# Shaping a nanobody against a TonB C-terminal domain

The nanobody in this example covers a surface where helices meet strands on its target, a TonB C-terminal domain-containing protein from Myxococcota. Alanines and larger hydrophobic residues make up much of the patch, interspersed with polar and charged side chains.

Target sequence: MKLGVPMGGQLGEHRGMHVTVTVTVRGKRVPVEQVSDRRAAAAFEQAARDVGKRLGAVKCPEHRKPPTNVRVHFEPNGAADLAYDSCCEKLGQAVQKALG

Starting nanobody: QVQLQESGGGLVQPGGSLRLSCAASGFTSSTLLMSWVRQAPGEGREWVSSIFISSGFTFYAKSVKGRFTIARDNVKNTLYLLMDSLKSDDTAVYYCAKTAFSGGRLVTSWGQGTQVTVSS

Computed backbone of the complex, before any changes:
């Protein structure tokens, strides 16, 4: 299958935050790309993009660094989880404020 | 704090229909998805259906696909579960669940539940 997608993601796009998406399928955590129902996968991806937009302007007030390695995981029961790497406690506080 | 209140449960014959409602104060931009989950006596909770708030995309458990419909009224901030062709196996307490950002985390909140009984 030819995707036509440039290597490394979007070219010339805004600095939208990349979010890694995983889903539990039959008790196993898998990347969203492996979800066979492509309409469901697209919905999970869209939800994760919404998370990324909310975090896209967040930076540590001291180091001026954003959160990195941002991950969202979805469970079949409707639960979801958010994780990320933080340079310091002040970035974590900024993320907390932005997400509400 | 968000409160979820389910209604519309009751006693119905096999083959019958019911509409469950979930009134939720604070359906906000922080809400990622809404779900229906059910629990039969002596069983664990079983996921039934979900809707992503931003896209409107819906998912169903295999056991209910084609018989149940999840829907949301954005004006009234009300989630619905339309249940058709009910079977005895659908007997359960049905819970509304909301997954939303709270305090920098994704948090799932649950309602009190509404009893659905499918019996001859």
């Amino acid at each position: 299958m030819k995707l036509g997608v440039p290597m490394g993601g979007q070219l010339g796009e805004h600095r939208g935050m990349h979010v890694t998406v995983t889903v539990t399928v039959r008790g196993k955590r898998v990347p969203v790309e492996q979800v066979s129902d492509r309409r469901a996968a697209a919905a999970f991806e869209q939800a994760a993009r919404d998370v990324g937009k909310r975090l896209g302007a967040v930076k540590c007030p001291e180091h001026r660094k954003p959160p990195t390695n941002v991950r969202v995981h979805f469970e079949p029961n409707g639960a979801a989880d958010l994780a990320y790497d933080s340079c310091c406690e002040k970035l974590g506080q900024a993320v907390q404020k932005a997400l509400g | 704090q968000v409160q979820l209140q389910e209604s519309g449960g009751g006693l119905v014959q096999p083959g019958g229909s019911l509409r469950l409602s979930c009134a939720a104060s604070g359906f906000t931009s922080s809400t990622l998805l809404m779900s229906w989950v059910r629990q039969a006596p002596g069983e664990g909770r079983e996921w039934v259906s979900s809707i992503f708030i931003s896209s409107g995309f819906t998912f169903y458990a295999k056991s209910v696909k084609g018989r149940f419909t999840i829907a949301r009224d954005n004006v009234k901030n009300t989630l619905y579960l339309l249940m058709d062709s009910l079977k005895s196996d659908d007997t359960a307490v049905y819970y509304c669940a909301k997954t939303a950002f709270s305090g920098g985390r994704l948090v799932t909140s649950w309602g009190q539940g509404t009893q659905v009984t499918v019996s001859s």

Numbering runs sequentially along each chain, without an antibody scheme. Initially, the binder's CDR2 lays F52, F57 and F59 along the target helix bearing A40, A43 and A47. In CDR3, T99 hydrogen-bonds to the backbone of target G78, and F101 meets target V51 and L99.

Each step modifies the best design so far, called the parent. All structures and effects come from computation, not experiment.

## Step 1: Positions 33, 53 and 57

With the parent as the baseline, changing L to P at position 33, I to L at 53 and F to E at 57 lowers predicted affinity. The variant has no reliable pose. Proline may distort CDR1 beside target G78, while glutamate replaces a ring that rests on target R39, A40 and A43.

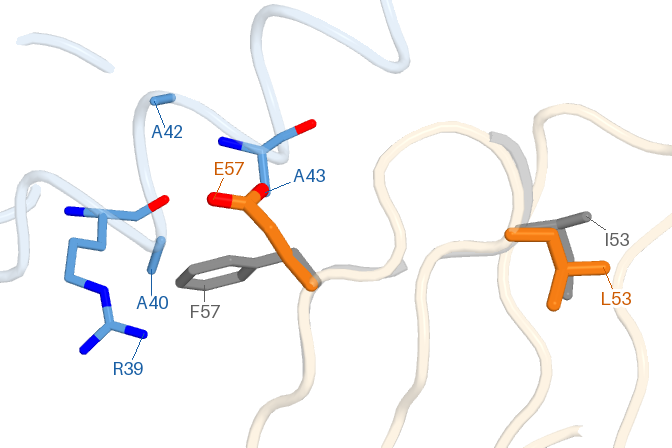
F to E at 57 and I to L at 53 are overlaid on the parent's pose near target R39, A40 and A43, with old side chains gray, new ones orange and target residues blue. In every panel, a dashed line is a polar contact in that particular model; some don't hold up in repeat predictions, and the text doesn't count them.

## Step 2: Positions 35, 50 and 59

With S to R at position 35, S to L at 50 and F to D at 59, predicted engagement remains about steady. Binder R35 and L50 reach target G78 and N77, respectively, but D59 leaves the helix, and binder W47 and T99 lose their hydrogen bonds. Gains and losses may cancel, and the parent is kept.

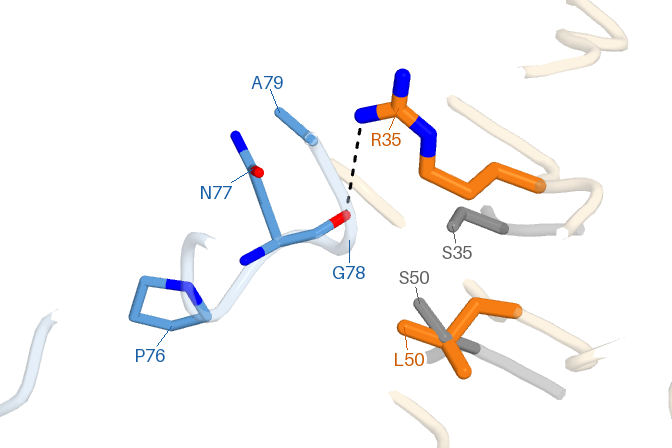
S to R at 35 and S to L at 50 appear beside target N77 and G78.

## Step 3: Position 52

Where F becomes Y at position 52, computed affinity slips. The parent's ring lies among target A43, F44, A47 and F74. An added hydroxyl may fit this nonpolar site poorly, though no dependable pose confirms it.

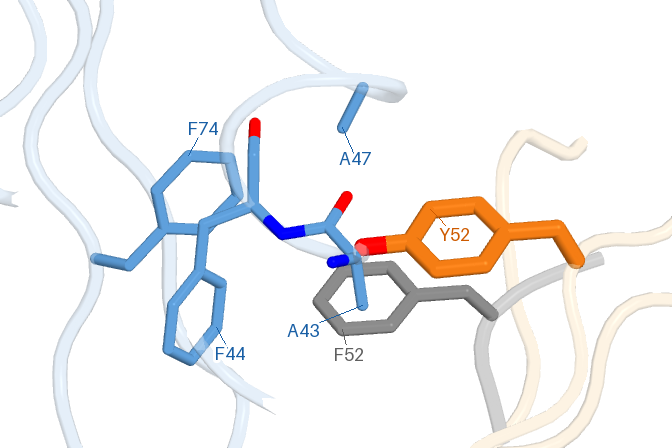
F to Y at 52 appears with target A43, F44, A47 and F74.

## Step 4: Positions 30, 52 and 57

When S to E at position 30, F to M at 52 and F to W at 57 are modeled, the complex's stability is roughly unaffected. Both CDR2 replacements remain hydrophobic, but the pose is too uncertain for contacts to explain the result. The parent stays.

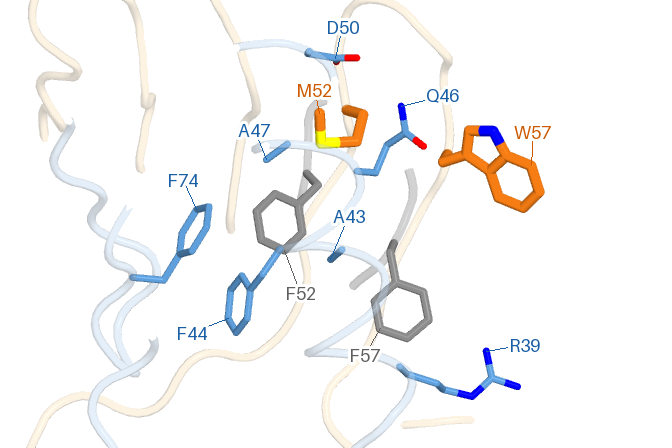
F to M at 52 and F to W at 57 appear with target R39, A43, A47 and F74.

## Step 5: Position 101

Relative to the parent, F to R at position 101 raises predicted affinity. Arginine keeps contact with target L99 and trades target V51 for R54. This brings like charges together, and binder S29 loses its backbone hydrogen bond to target R54, so the contacts do not readily explain the gain. The variant becomes the parent.

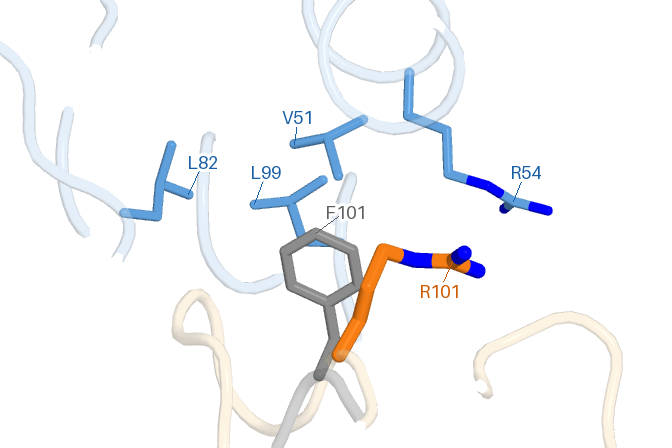
F to R at 101 appears with target V51, R54 and L99.

## Step 6: Position 99

With T to I at position 99, predicted engagement fades sharply. Isoleucine lacks the hydroxyl that bonds to the backbone of target G78. This parent may depend on that bond, although the variant cannot be placed reliably.

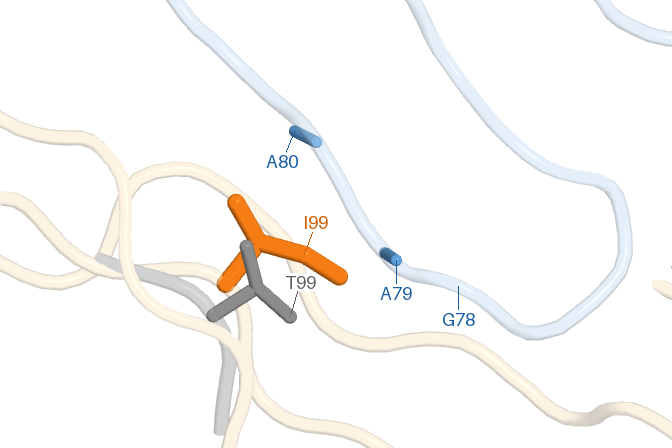
T to I at 99 appears beside target G78, A79 and A80.

## Step 7: Positions 52 and 101

Where F to T at position 52 accompanies R to F at 101, computed affinity climbs steeply. The binder shifts, setting its smaller T52 against target Q46 and A47 and its W47 against target R39 and A40. Binder F101 regains target V51 and S29 recovers its hydrogen bond, while some packing on target N77 and G78 is lost.

This new parent differs from the start only by T52, so threonine accounts for the gain over that design, perhaps by letting the binder settle differently on the helix.

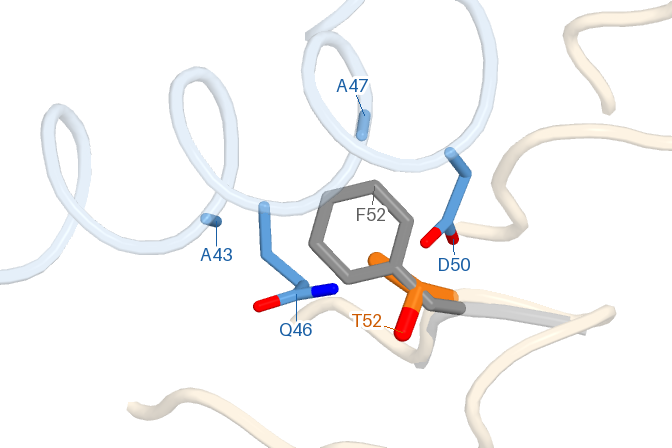
F to T at 52 appears near target Q46 and A47, with the old binder overlaid on the new pose.

## Step 8: Positions 30, 52 and 104

Modeling S to R at position 30, T to V at 52 and G to R at 104 destabilizes the predicted complex. Binder R30 reaches target G100, R104 forms a salt bridge with target E89, and V52 retains threonine's contacts. However, binder S55 loses its hydrogen bonds to target Q46 and D50, which may outweigh the additions.

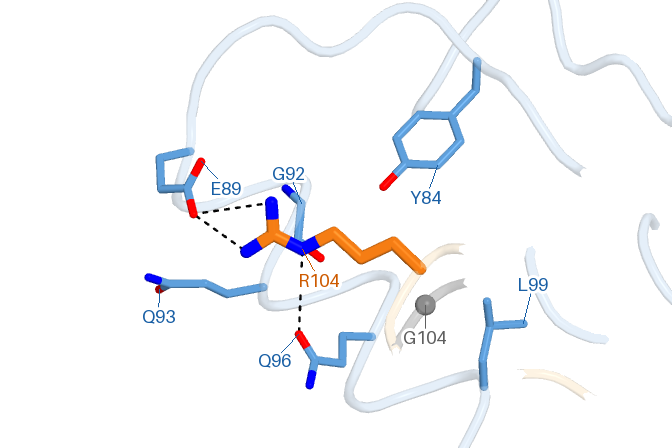
G to R at 104 appears with target Y84, E89, G92 and Q96.

## Step 9: Positions 101 and 102

Against the parent, F to M at position 101 with S to E at 102 greatly lowers predicted affinity. No trustworthy pose emerges. Flexible methionine may cover target V51 and L99 less well than a ring, but the added charge could also be responsible.

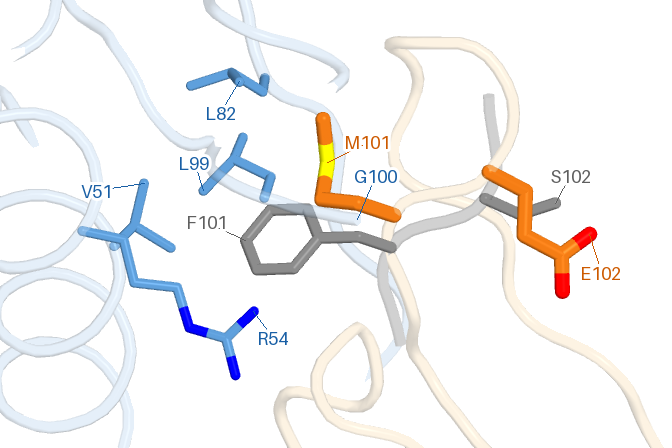
F to M at 101 and S to E at 102 appear with target V51, L99 and G100.

## Step 10: Positions 52, 57 and 99

With T to F at position 52, F to Y at 57 and T to V at 99, engagement is expected to fade markedly. Binder F52 adds contact with target A43, and Y57 stays on target Q46. Yet V99 cannot hydrogen-bond to target G78, and binder S55 and Y60 lose their bonds to the helix. The extra bulk seems a poor exchange for these polar contacts.

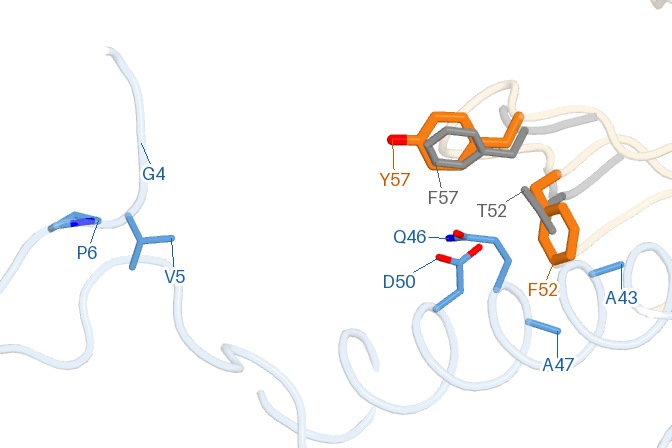
T to F at 52 and F to Y at 57 appear with target A43, Q46 and A47.

## Step 11: Positions 33, 52 and 99

Where L to Y at position 33, T to F at 52 and T to S at 99 are combined, computed affinity falls steeply. The new rings replace smaller residues near target A47 and might crowd it, but the pose is unresolved.

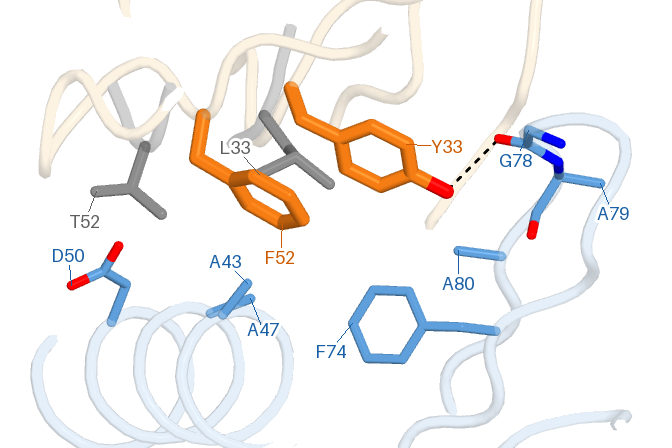
T to F at 52 and L to Y at 33 appear with target A47, F74 and G78.

## Step 12: Positions 54, 57 and 99

When S to D at position 54, F to L at 57 and T to I at 99 are introduced, the modeled complex is stabilized. Binder D54 forms a salt bridge with target R54 despite lying near target D50, and L57 maintains contact with target Q46. Binder I99 exchanges a hydrogen bond for hydrophobic contact with target F74 and A80.

All three substitutions carry forward. Isoleucine alone is costly in step 6, so its effect probably depends on the pose or its companions.

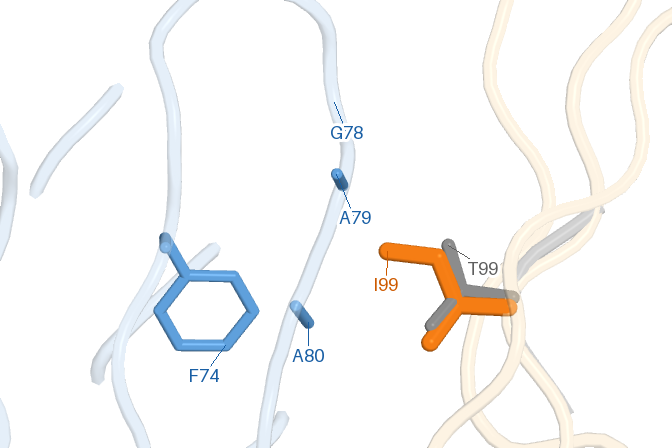
T to I at 99 appears with target F74, G78 and A80.

## Step 13: Position 54

With the new parent as the baseline, D to S at position 54 lowers predicted affinity. Serine only grazes target D50 and forms no salt bridge, while binder F101 loses target L82. This reversion isolates aspartate's contribution, suggesting that attraction to target R54 outweighs repulsion from D50.

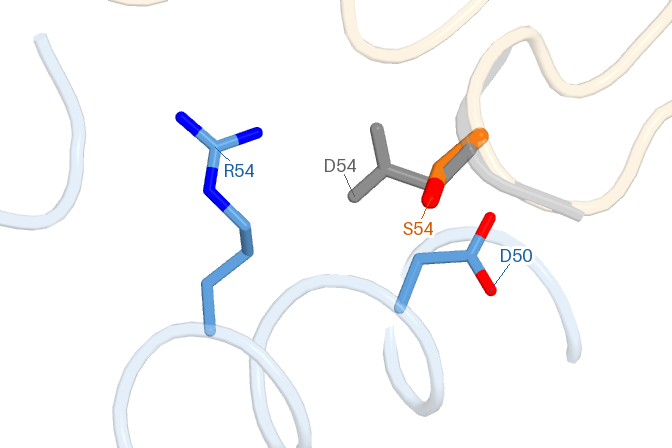
D to S at 54 appears beside target D50 and R54.

## Step 14: Positions 59, 101 and 108

With F to M at position 59, F to K at 101 and T to N at 108, predicted engagement weakens greatly. Each replaced residue touches the target: F59 at A42, A43 and Q46, F101 around V51 and L99, and T108 at G78 and A79. Lost packing is a plausible cause, though the new contacts are uncertain.

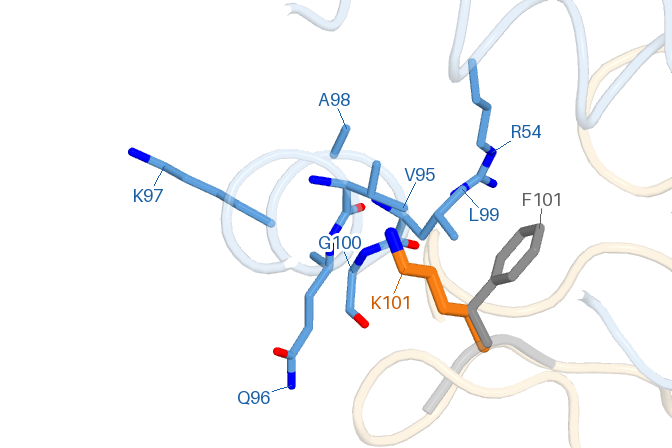
F to K at 101 is overlaid on the parent's pose near target R54, Q96 and L99.

## Step 15: Positions 55, 59 and 108

Where S to K at position 55, F to I at 59 and T to H at 108 are made, computed affinity drops sharply. Long lysine probably cannot reproduce serine's hydrogen bonds to target Q46 and D50. With three changes and no settled pose, the cause remains open.

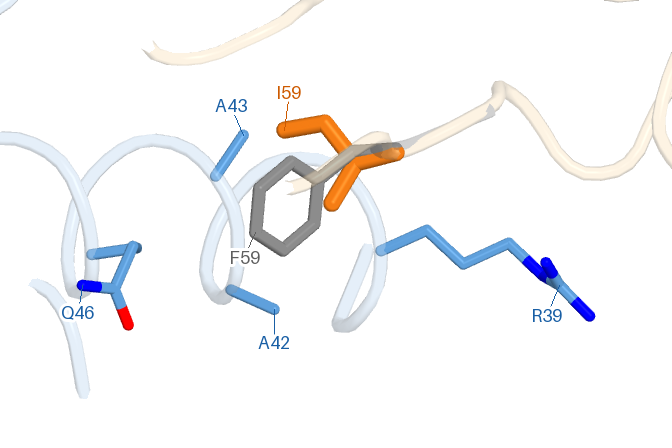
F to I at 59 is overlaid on the parent's pose near target A42, A43 and Q46.

## Step 16: Positions 31, 52 and 57

When T to I at position 31, T to F at 52 and L to F at 57 are combined, the modeled complex is destabilized. The backbone of binder I31 bonds to target R54, and F52 reaches target A43. However, binder S55 loses its bond to target Q46, and D54 loses contact with target D50, suggesting that the rings displace CDR2.

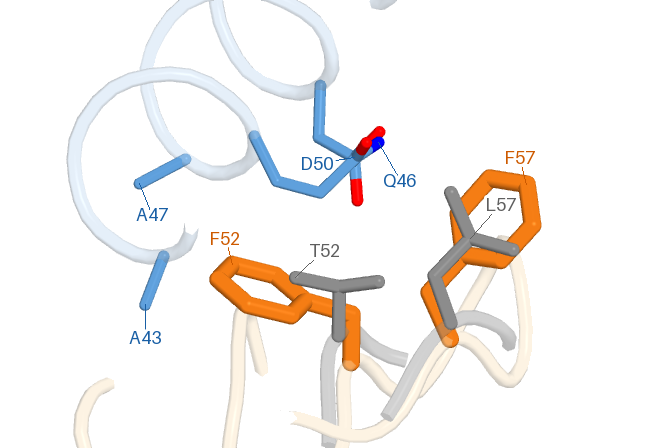
T to F at 52 and L to F at 57 appear with target A43, Q46, A47 and D50.

## Step 17: Position 101

Compared with the parent, F to E at position 101 greatly lowers predicted affinity. The parent's ring contacts target V51, R54, L82 and L99. The variant's placement is unreliable, but burying a carboxylate in this mostly hydrophobic patch is probably costly, even near an arginine.

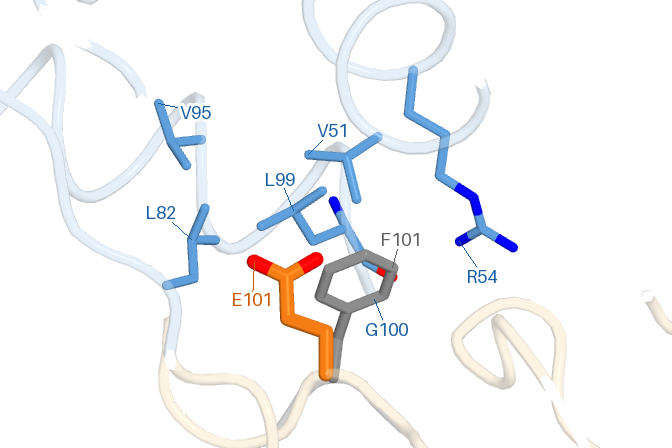
F to E at 101 is overlaid on the parent's pose among target V51, R54, L82 and L99.

## Step 18: Positions 52, 54 and 57

With T to M at position 52, D to S at 54 and L to F at 57, engagement is expected to fade substantially. Binder M52 reaches target A43, but the salt bridge disappears, binder S55 loses its hydrogen bonds, and I99 leaves target A80. The drop exceeds that of S54 alone, so the larger side chains appear to add a penalty.

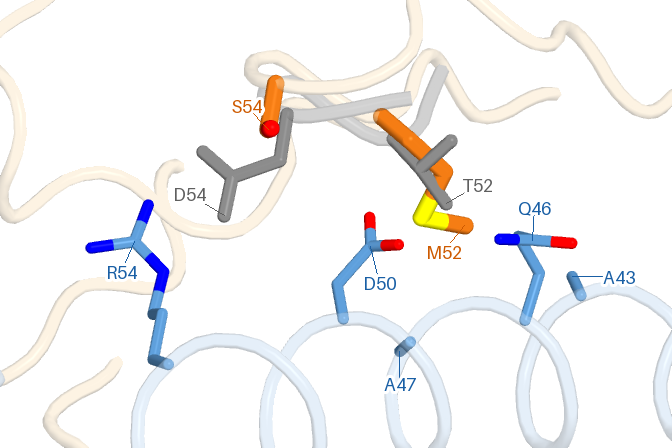
T to M at 52 and D to S at 54 appear with target Q46, D50 and R54.

## Step 19: Positions 54, 102 and 106

Where D to T at position 54, S to D at 102 and L to S at 106 are made, computed affinity falls far below the parent's. The pose is uncertain, but threonine lacks the charge that pairs with target R54, and serine probably cannot replace leucine across target A80, D81 and L82.

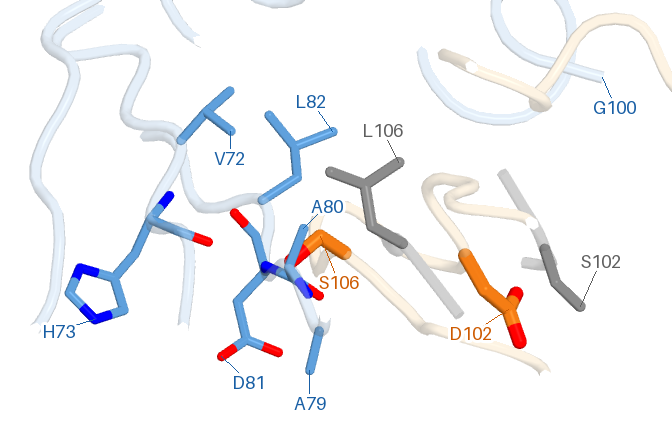
L to S at 106 and S to D at 102 are overlaid on the parent's pose near target A80, D81, L82 and G100.

## What this target wants from a binder

The best design comes from step 12 and is predicted, with a confident interface, to bind far better than the start. It carries F to T at position 52, S to D at 54, F to L at 57 and T to I at 99.

Final nanobody: QVQLQESGGGLVQPGGSLRLSCAASGFTSSTLLMSWVRQAPGEGREWVSSITIDSGLTFYAKSVKGRFTIARDNVKNTLYLLMDSLKSDDTAVYYCAKIAFSGGRLVTSWGQGTQVTVSS

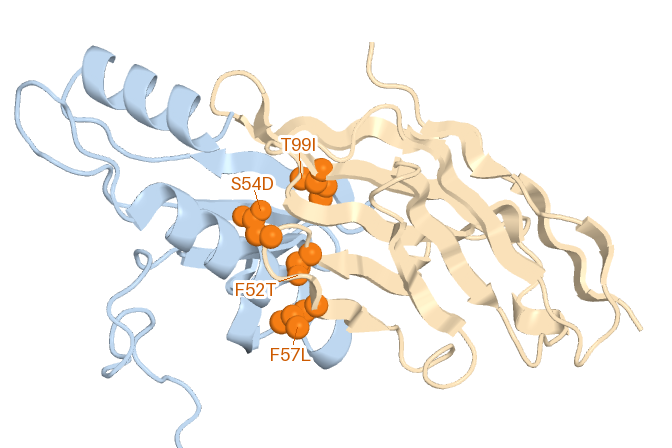
The final complex shows the target in pale blue and the binder in pale orange, with side chains that differ from the start as orange spheres.

Along the target helix, the predictions favor small polar CDR2 residues: threonine at 52 against target Q46 and A47, aspartate at 54 paired with target R54, and serine at 55 bonded to target Q46 and D50. Binder L57 and F59 supply neighboring packing. In CDR3, they favor hydrophobic side chains: I99 on target F74 and A80, F101 among target V51, L82 and L99, and L106 along the strand. Of the retained substitutions, only T52 and D54 have individually isolated benefits.

In this pose, the predictions disfavor glutamate at binder position 101 and variants that enlarge position 52 or break the hydrogen bonds of binder S55. Preferences can depend on context, as position 99 suggests, so a substitution deserves another look whenever the pose shifts.